The target, an ABM domain-containing protein from Bacteroidales: MKKIVFPLLLGLILMAGCTHKTQTGQDDTIVIKSDMEDERTGDELKIVAIMTIKPEAIKEILPIFQTLVQGSQEEDGCISYNLHQDISDSTKFVMLEEWKSQAAIDYHNNTEHFKTFKEASKGMIERSEVSILKLVY

The starting design, a 79-residue minibinder: QFDFENMSVEELLALFLRLLKENNGDSESAGSFFNMAIKALQKKGLSKKTIQKAQLDFLKALAKARAEEKKSKSSDFFQ

Predicted starting complex, target first:
């Protein structure tokens, strides 16, 4: 009989909302898994937003992105929302997002932090491409 | 050099708006101030909601100043 010791779950950190999902499914599995994983409906959507930022605007757009990321991560329908920079092309940024549903995306598009980002970033983004993706496998 | 860490949210916003006005819409200096102001706010131990509201207020002011600067230049050409 193998006894799995529970380390105290005092480390539950509910800071960032949608980026809370960190770990699941190790074999020392705690009987109680994260409730967020058990709540998947199959309606989840991923977004890949690829943006090329004008070189002269990179320094200024980073805190504008930060404000957007922070607000988006607090949305109830946001599963994850994180900005990435290409390691070989410093002008290329990718927002990797996951949403609970299309309704969550629609809500996000009408938030104050999203509308403010669009206004504050005008003229800084040279090119963008957005893909909304459903899980296949 | 300003003591951003001892300035209130209102004082930081007022200073930001003054810098935008004094520099005739030169948003580069104001953008650098915005970065420093946000870092100072994060150090104050304010709630995330309060910091987020301040960040949005600063960004709206910046966006408005940049839009008025571009519109003035575009109006001379396109309008």
């Amino acid at each position: 009989m193998k006894k799995i010791v529970f380390p105290l779950l005092l480390g539950l950190i509910l800071m960032a909302g949608c980026t809370h999902k960190t770990q699941t499914g190790q074999d020392d599995t705690i009987v109680i898994k994260s409730d967020m994983e058990d709540e998947r409906t199959g309606d989840e959507l991923k977004i890949v937003a690829i943006m090329t930022i004008k070189p002269e605007a990179i320094k200024e757009i980073l805190p504008i992105f930060q404000t957007l990321v922070q607000g988006s991560q607090e949305e109830d329908g946001c599963i994850s929302y994180n900005l990435h920079q290409d390691i070989s092309d410093s002008t290329k940024f990718v927002m990797l997002e996951e949403w609970k549903s299309q309704a969550a995306i629609d809500y996000h598009n009408n938030t104050e932090h999203f509308k403010t980002f669009k206004e504050a970033s005008k003229g800084m983004i040279e090119r963008s491409e957005v893909s909304i993706l459903k899980l296949v496998y | 050099q300003f003591d951003f860490e001892n300035m209130s949210v209102e004082e930081l916003l007022a200073l930001f708006l003054r810098l935008l006005k004094e520099n005739n819409g030169d948003s580069e200096s104001a953008g650098s101030f915005f970065n420093m102001a946000i870092k100072a706010l994060q150090k104050k131990g304010l709630s995330k909601k309060t910091i987020q509201k301040a960040q949005l207020d600063f960004l709206k002011a910046l966006a408005k100043a940049r839009a008025e600067e571009k519109k003035s230049k575009s109006s001379d050409f396109f309008q």

The site was a helical surface of the target. The binder's third helix laid Leu56 and Leu59 across a patch formed by target Ile64, Thr67, Glu112, His113, Thr116 and Ala120, while its second helix rested on target Pro63. Nothing here was measured: the structures were computed, and each swap was judged by how a structure prediction model rated the resulting interface. Every mutant was built on the running best and compared with it.

## Mutant 1: L59K

The swap L59K, in the third helix, was predicted to bind far worse than the starting design. Leu59 had nestled among target Ile64, Thr67, Thr116 and Ala120, and with lysine there the binder could not be placed reliably. Burying a charge among those methyl groups was probably too costly.

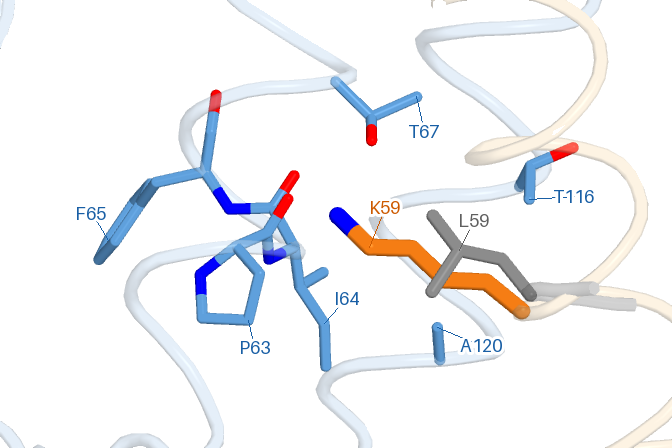
L59K laid onto the earlier pose, with the old side chain gray, the new one orange, and target residues including Ile64, Thr67, Thr116 and Ala120 blue. Each close-up shows one of several predicted models, with close polar atoms joined by dashes; the text goes by what most predictions agree on, which may be fewer bonds.

## Mutant 2: K48L

With K48L, also in the third helix, predicted binding was worse. Lys48 had only grazed target Glu74, yet the mutant had no dependable pose. Opposite charges can attract without close packing, so leucine may have removed a useful pull at the edge of the site.

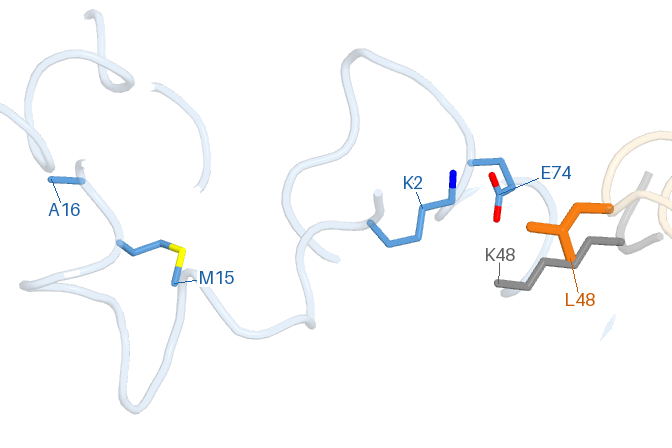
K48L, shown with target Glu74, Lys2, Met15 and Ala16.

## Mutant 3: Q42F and A63E

Pairing Q42F in the second helix with A63E in the third made predicted binding far worse. Gln42 had made no lasting contact, whereas Ala63 had leaned on target Glu119. A glutamate facing another glutamate could have been repelled, but the mutant's placement was uncertain and neither swap was tested alone.

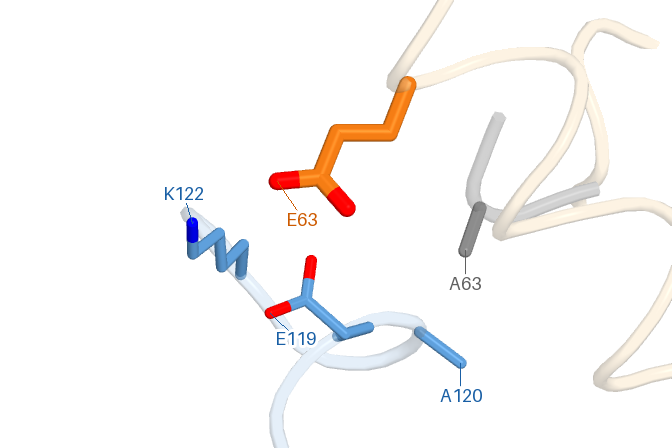
A63E laid onto the earlier pose, beside target Glu119, Ala120 and Lys122.

## Mutant 4: L59F

The L59F mutant was predicted to bind worse. Phenylalanine kept the position hydrophobic, but no convincing arrangement replaced leucine's fit against target Ile64, Thr67, Thr116 and Ala120. Together with L59K, this suggested that the patch selected for shape as well as greasiness, and that a rigid ring fitted poorly.

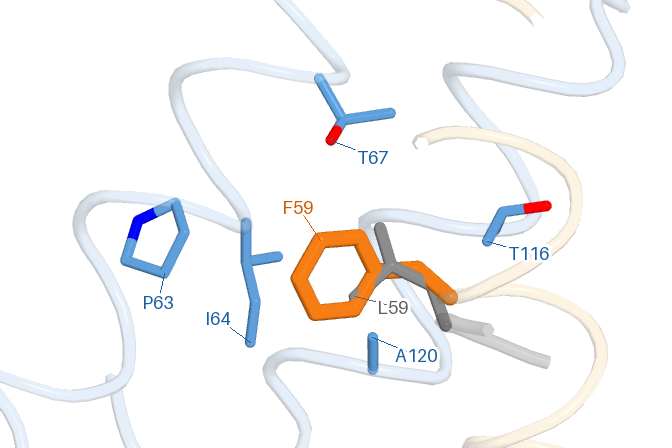
L59F laid onto the earlier pose, among target Pro63, Ile64, Thr67, Thr116 and Ala120.

## Mutant 5: Q52L, L56Q and R66K

Three third-helix swaps, Q52L, L56Q and R66K, gave far worse predicted binding and an unresolved pose. Gln52 had hydrogen-bonded to the backbone of target Thr67, and Arg66 had only brushed the surface. Leu56 had been seated against target Thr67, Glu112, His113 and Thr116, so making it polar was a plausible cause, although the effects could not be separated.

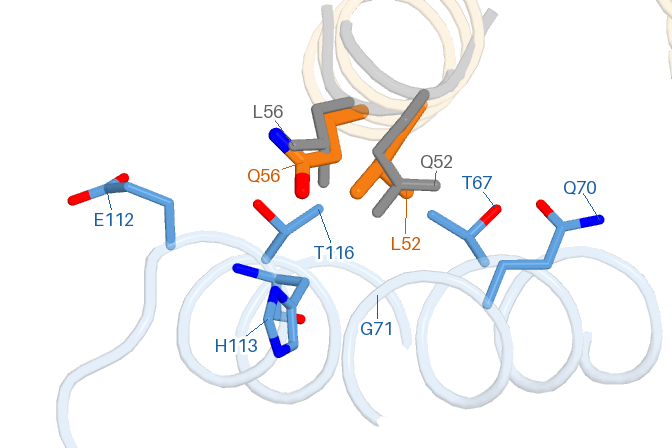
L56Q and Q52L, with target Thr67, Gln70, Gly71, Glu112, His113 and Thr116.

## Mutant 6: A63I

A63I, in the third helix, was predicted to bind better and replaced the starting design as the running best. Alanine had reached only target Glu119, while isoleucine covered both Glu119 and Ala120. The larger, branched side chain probably filled spare room without bringing a charge near the glutamate.

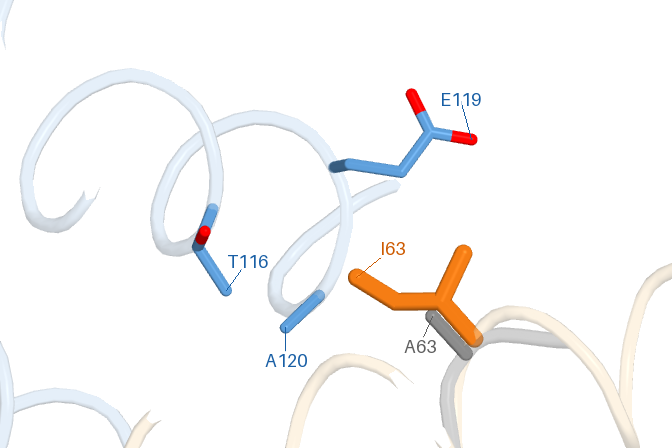
A63I with the old binder laid onto the new pose, next to target Thr116, Glu119 and Ala120.

## Mutant 7: D26S and K44R

Combining D26S in a loop with K44R in the second helix led to better predicted binding, and both were carried forward. Neither position touched the target consistently before or after, so the contacts did not explain the gain.

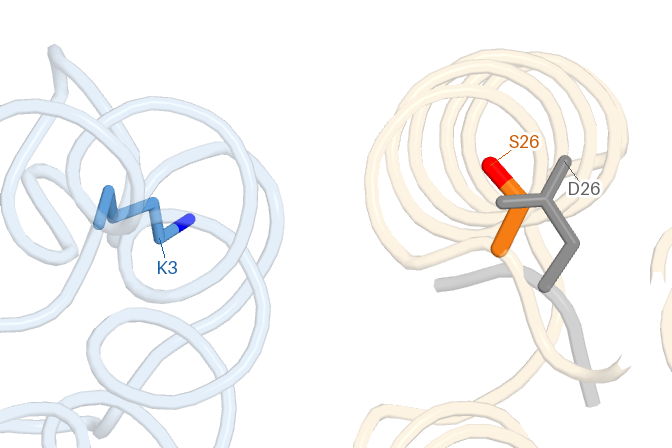
D26S, shown with target Lys3.

## Mutant 8: R66L

After R66L, in the third helix, the binder was predicted to bind far worse. In the running best, Arg66 had lain against target Ala120 and hydrogen-bonded to the backbone of Glu119 and Ala120. A leucine side chain cannot donate such bonds, which may be why the mutant found no reliable position on the target.

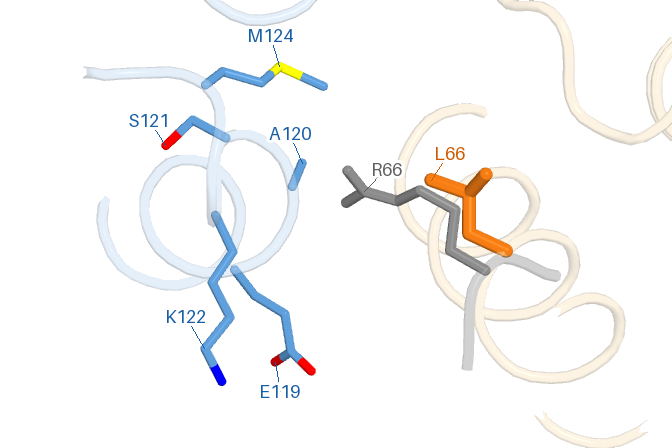
R66L near target Glu119, Ala120, Ser121, Lys122 and Met124.

## Mutant 9: N35I, L62F and I63N

This mutant joined N35I in the second helix to L62F and I63N in the third, and was predicted to bind worse. Position 35 stayed on target Pro63. Phe62 reached target Ala120 and Met124, where leucine had merely skimmed Ile64. Asn63 kept isoleucine's partners and added hydrogen bonds to the backbone of target Thr116 and Ala120.

Elsewhere, binder Arg66 gained a bond to the backbone of target Lys122, but binder Lys48 lost its salt bridge to target Glu74. That loss, or the cost of burying a polar asparagine, may have outweighed the new contacts.

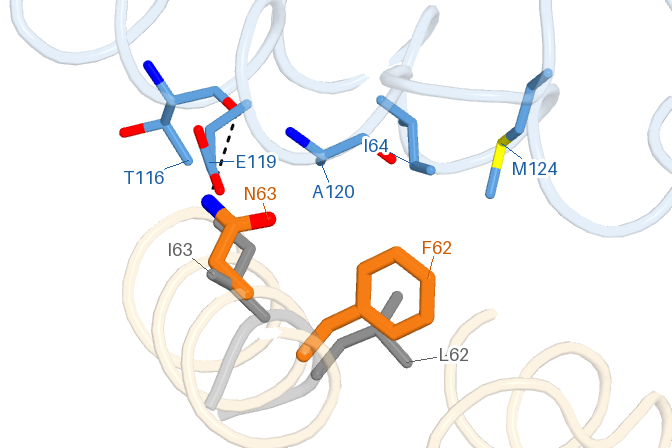
I63N and L62F, with target Ile64, Thr116, Glu119, Ala120 and Met124.

## Mutant 10: E28H and F34V

Two second-helix swaps, E28H and F34V, left predicted binding far worse and the pose in doubt. Glu28 had formed a salt bridge with target Lys59, and Phe34 had covered target Pro63. Histidine lacks the negative charge and valine lacks the ring's reach, so either swap could have contributed.

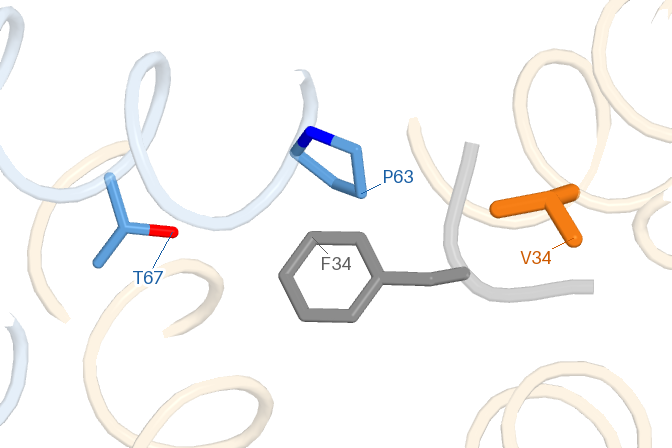
F34V laid onto the earlier pose, beside target Pro63 and Thr67.

## Mutant 11: G31I

With G31I in the second helix, the design was predicted to bind better and became the running best. Glycine had scarcely reached target Pro63, but isoleucine pressed against both Pro63 and Glu60. The added packing probably helped, and replacing a flexible glycine may also have steadied the helix.

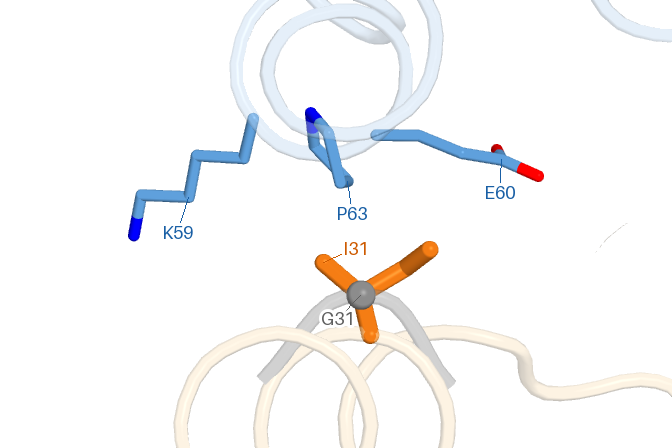
G31I, with target Lys59, Glu60 and Pro63.

## Mutant 12: E28D, S32D and Q52L

E28D and S32D in the second helix came with Q52L in the third. Predicted binding was better, and all three entered the running best. Asp28 settled against target Lys59, which Glu28 had by then only brushed. Asp32 made a salt bridge to that lysine where serine had lacked a steady partner, and binder Ile31 now touched it too.

Leu52 traded hydrogen bonds to the backbone of target Thr67 and Gly71 for packing against Gly71. Both the charge pairing and a nonpolar cover over glycine made chemical sense, but no single swap could be credited.

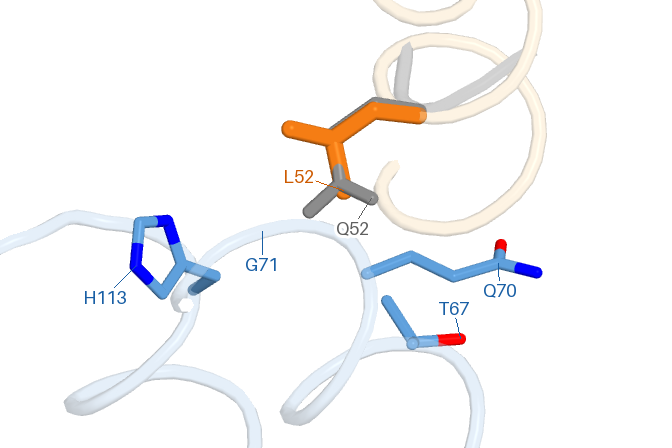
Q52L among target Thr67, Gln70, Gly71 and His113.

## Mutant 13: L62K

The third-helix swap L62K was predicted to bind worse. Leucine had hardly touched target Glu60, whereas lysine lay against it and formed a salt bridge. However, binder Arg66 lost its own bridge to Glu60 while gaining a bond to the backbone of target Glu119, and binder Ile31 came away from target Pro63. The lysine seemed to compete for a partner that was already taken.

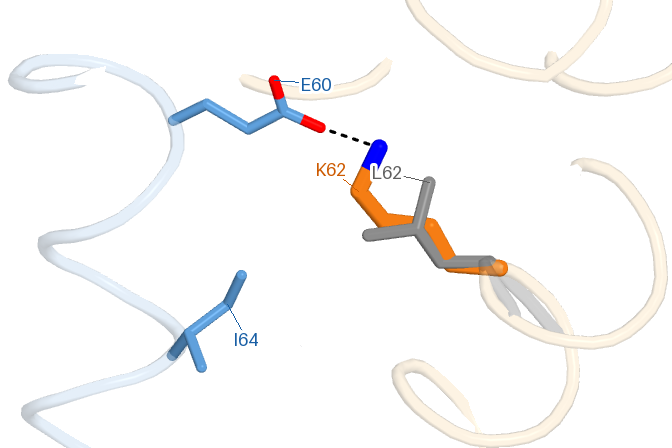
L62K beside target Glu60 and Ile64.

## Mutant 14: K43R

K43R, in the second helix, left predicted binding about the same and was not kept. Neither residue held a contact with the target, and the charge was conserved. Binder Arg66 picked up packing against target Ala120, with no evident benefit.

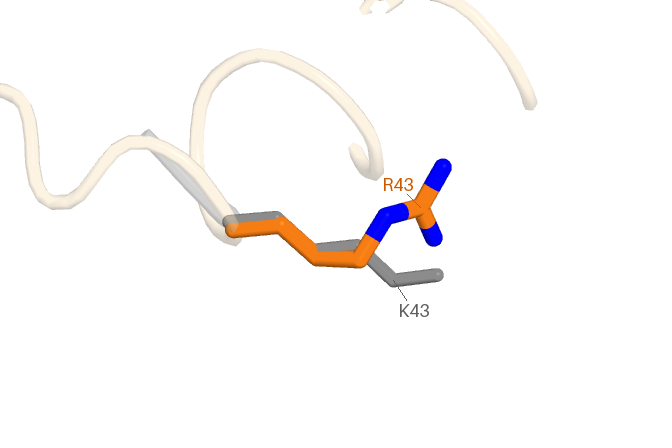
K43R, with no target residue close enough to be drawn.

## Mutant 15: F34L, L52W and Q55H

When F34L in the second helix accompanied L52W and Q55H in the third, predicted binding was far worse. Leu34 kept little of phenylalanine's contact with target Pro63. Trp52 spread beyond target Gly71 to Gln70, Glu74 and His113. His55 gave up glutamine's hydrogen bond to target Gln70 for bonds to Thr67 and the Pro63 backbone, and also met Gln66.

Meanwhile, binder Lys48 lost its packing and salt bridge with target Glu74, and binder Ile31 left target Lys59. The new rings may have displaced more useful interactions, though the smaller residue at 34 could also have mattered.

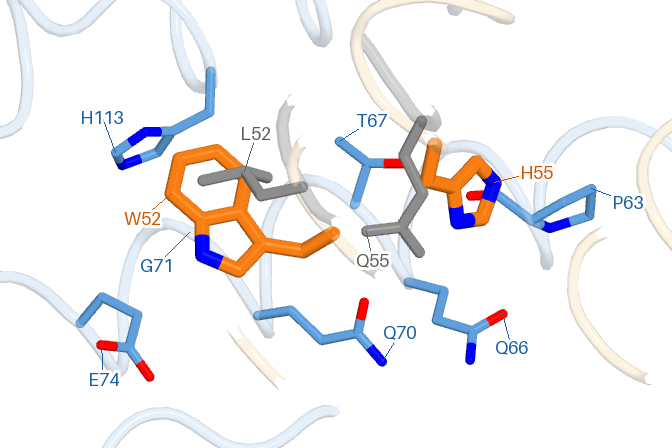
L52W and Q55H, with target Pro63, Gln66, Thr67, Gln70, Gly71, Glu74 and His113.

## Mutant 16: D32I, I51V and R66A

A mutant carrying D32I in the second helix and I51V and R66A in the third was predicted to bind far worse. Asp32's salt bridge to target Lys59 disappeared, as did Arg66's bridge to target Glu60 and its bond to the Ala120 backbone. Position 51 had no regular partner either way, so the lost polar links were the likelier explanation.

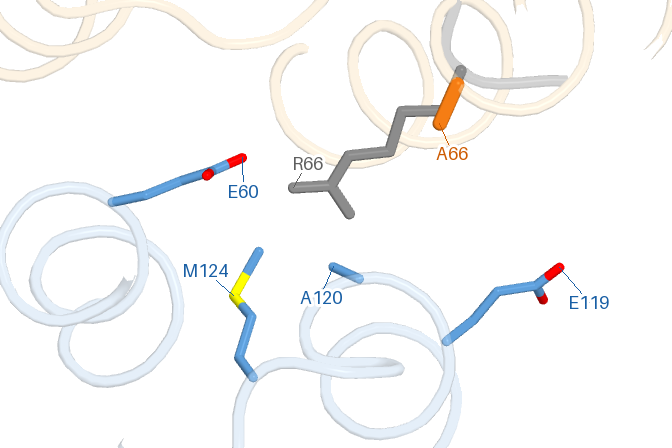
R66A, shown with target Glu60, Glu119, Ala120 and Met124.

## Mutant 17: L13K

With L13K in the first helix, predicted binding was essentially unchanged, and the running best stood. Neither side chain engaged the target. Binder Arg66 lost its salt bridge to target Glu60, a hint that this bridge alone was not decisive.

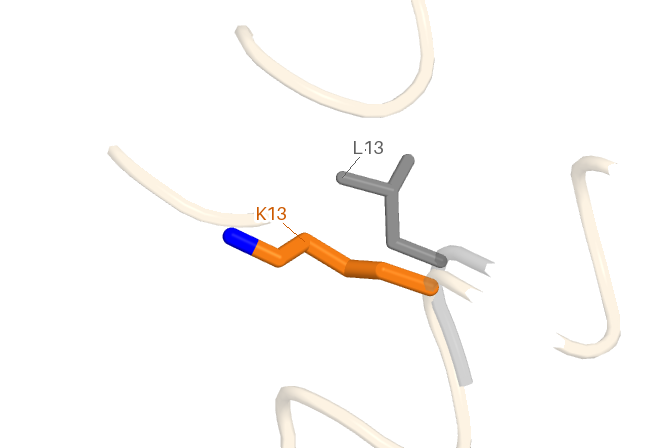
L13K, with no target residue near enough to show.

## The overall best

Mutant 12 was the overall best, predicted to bind far better than the start and with a confidently modelled interface. It carried D26S, E28D, G31I, S32D, K44R, Q52L and A63I.

Its sequence: QFDFENMSVEELLALFLRLLKENNGSSDSAIDFFNMAIKALQKRGLSKKTILKAQLDFLKALIKARAEEKKSKSSDFFQ

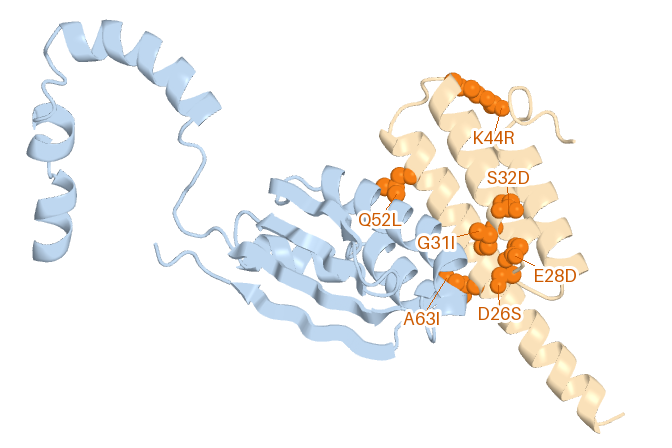
The whole final complex, with the target pale blue, the binder pale orange, and side chains that differ from the start as orange spheres.

## What this target wanted

The predictions favored an aliphatic stripe along the binder's third helix: Leu52 over target Gly71, Leu56 and Leu59 around target Thr67 and Thr116, and Ile63 against target Glu119 and Ala120. On the second helix, they favored hydrophobic Ile31 and Phe34 around target Pro63. The clearest gains came from replacing a tiny residue with isoleucine at 31 and 63, each tested alone.

Around that core, the favored design used polar partners. Binder Asp28 and Asp32 met target Lys59, while binder Lys48 and Lys60 paired with target Glu74 and Glu112. Binder Ser26 and Gln55 hydrogen-bonded to target Glu60 and Gln70, and binder Arg66 reached both target Glu60 and the Ala120 backbone.

The predictions disfavored lysine or phenylalanine at 59, leucine at 48 or 66, and lysine at 62. Less certainly, because the swaps came in groups, they argued against polar residues at 56 and 63, smaller ones at 34, and rings at 52 and 55. Several mutants gained contacts while disrupting existing ones and were predicted to bind worse, so the favored approach was to fill gaps while preserving the surrounding interactions.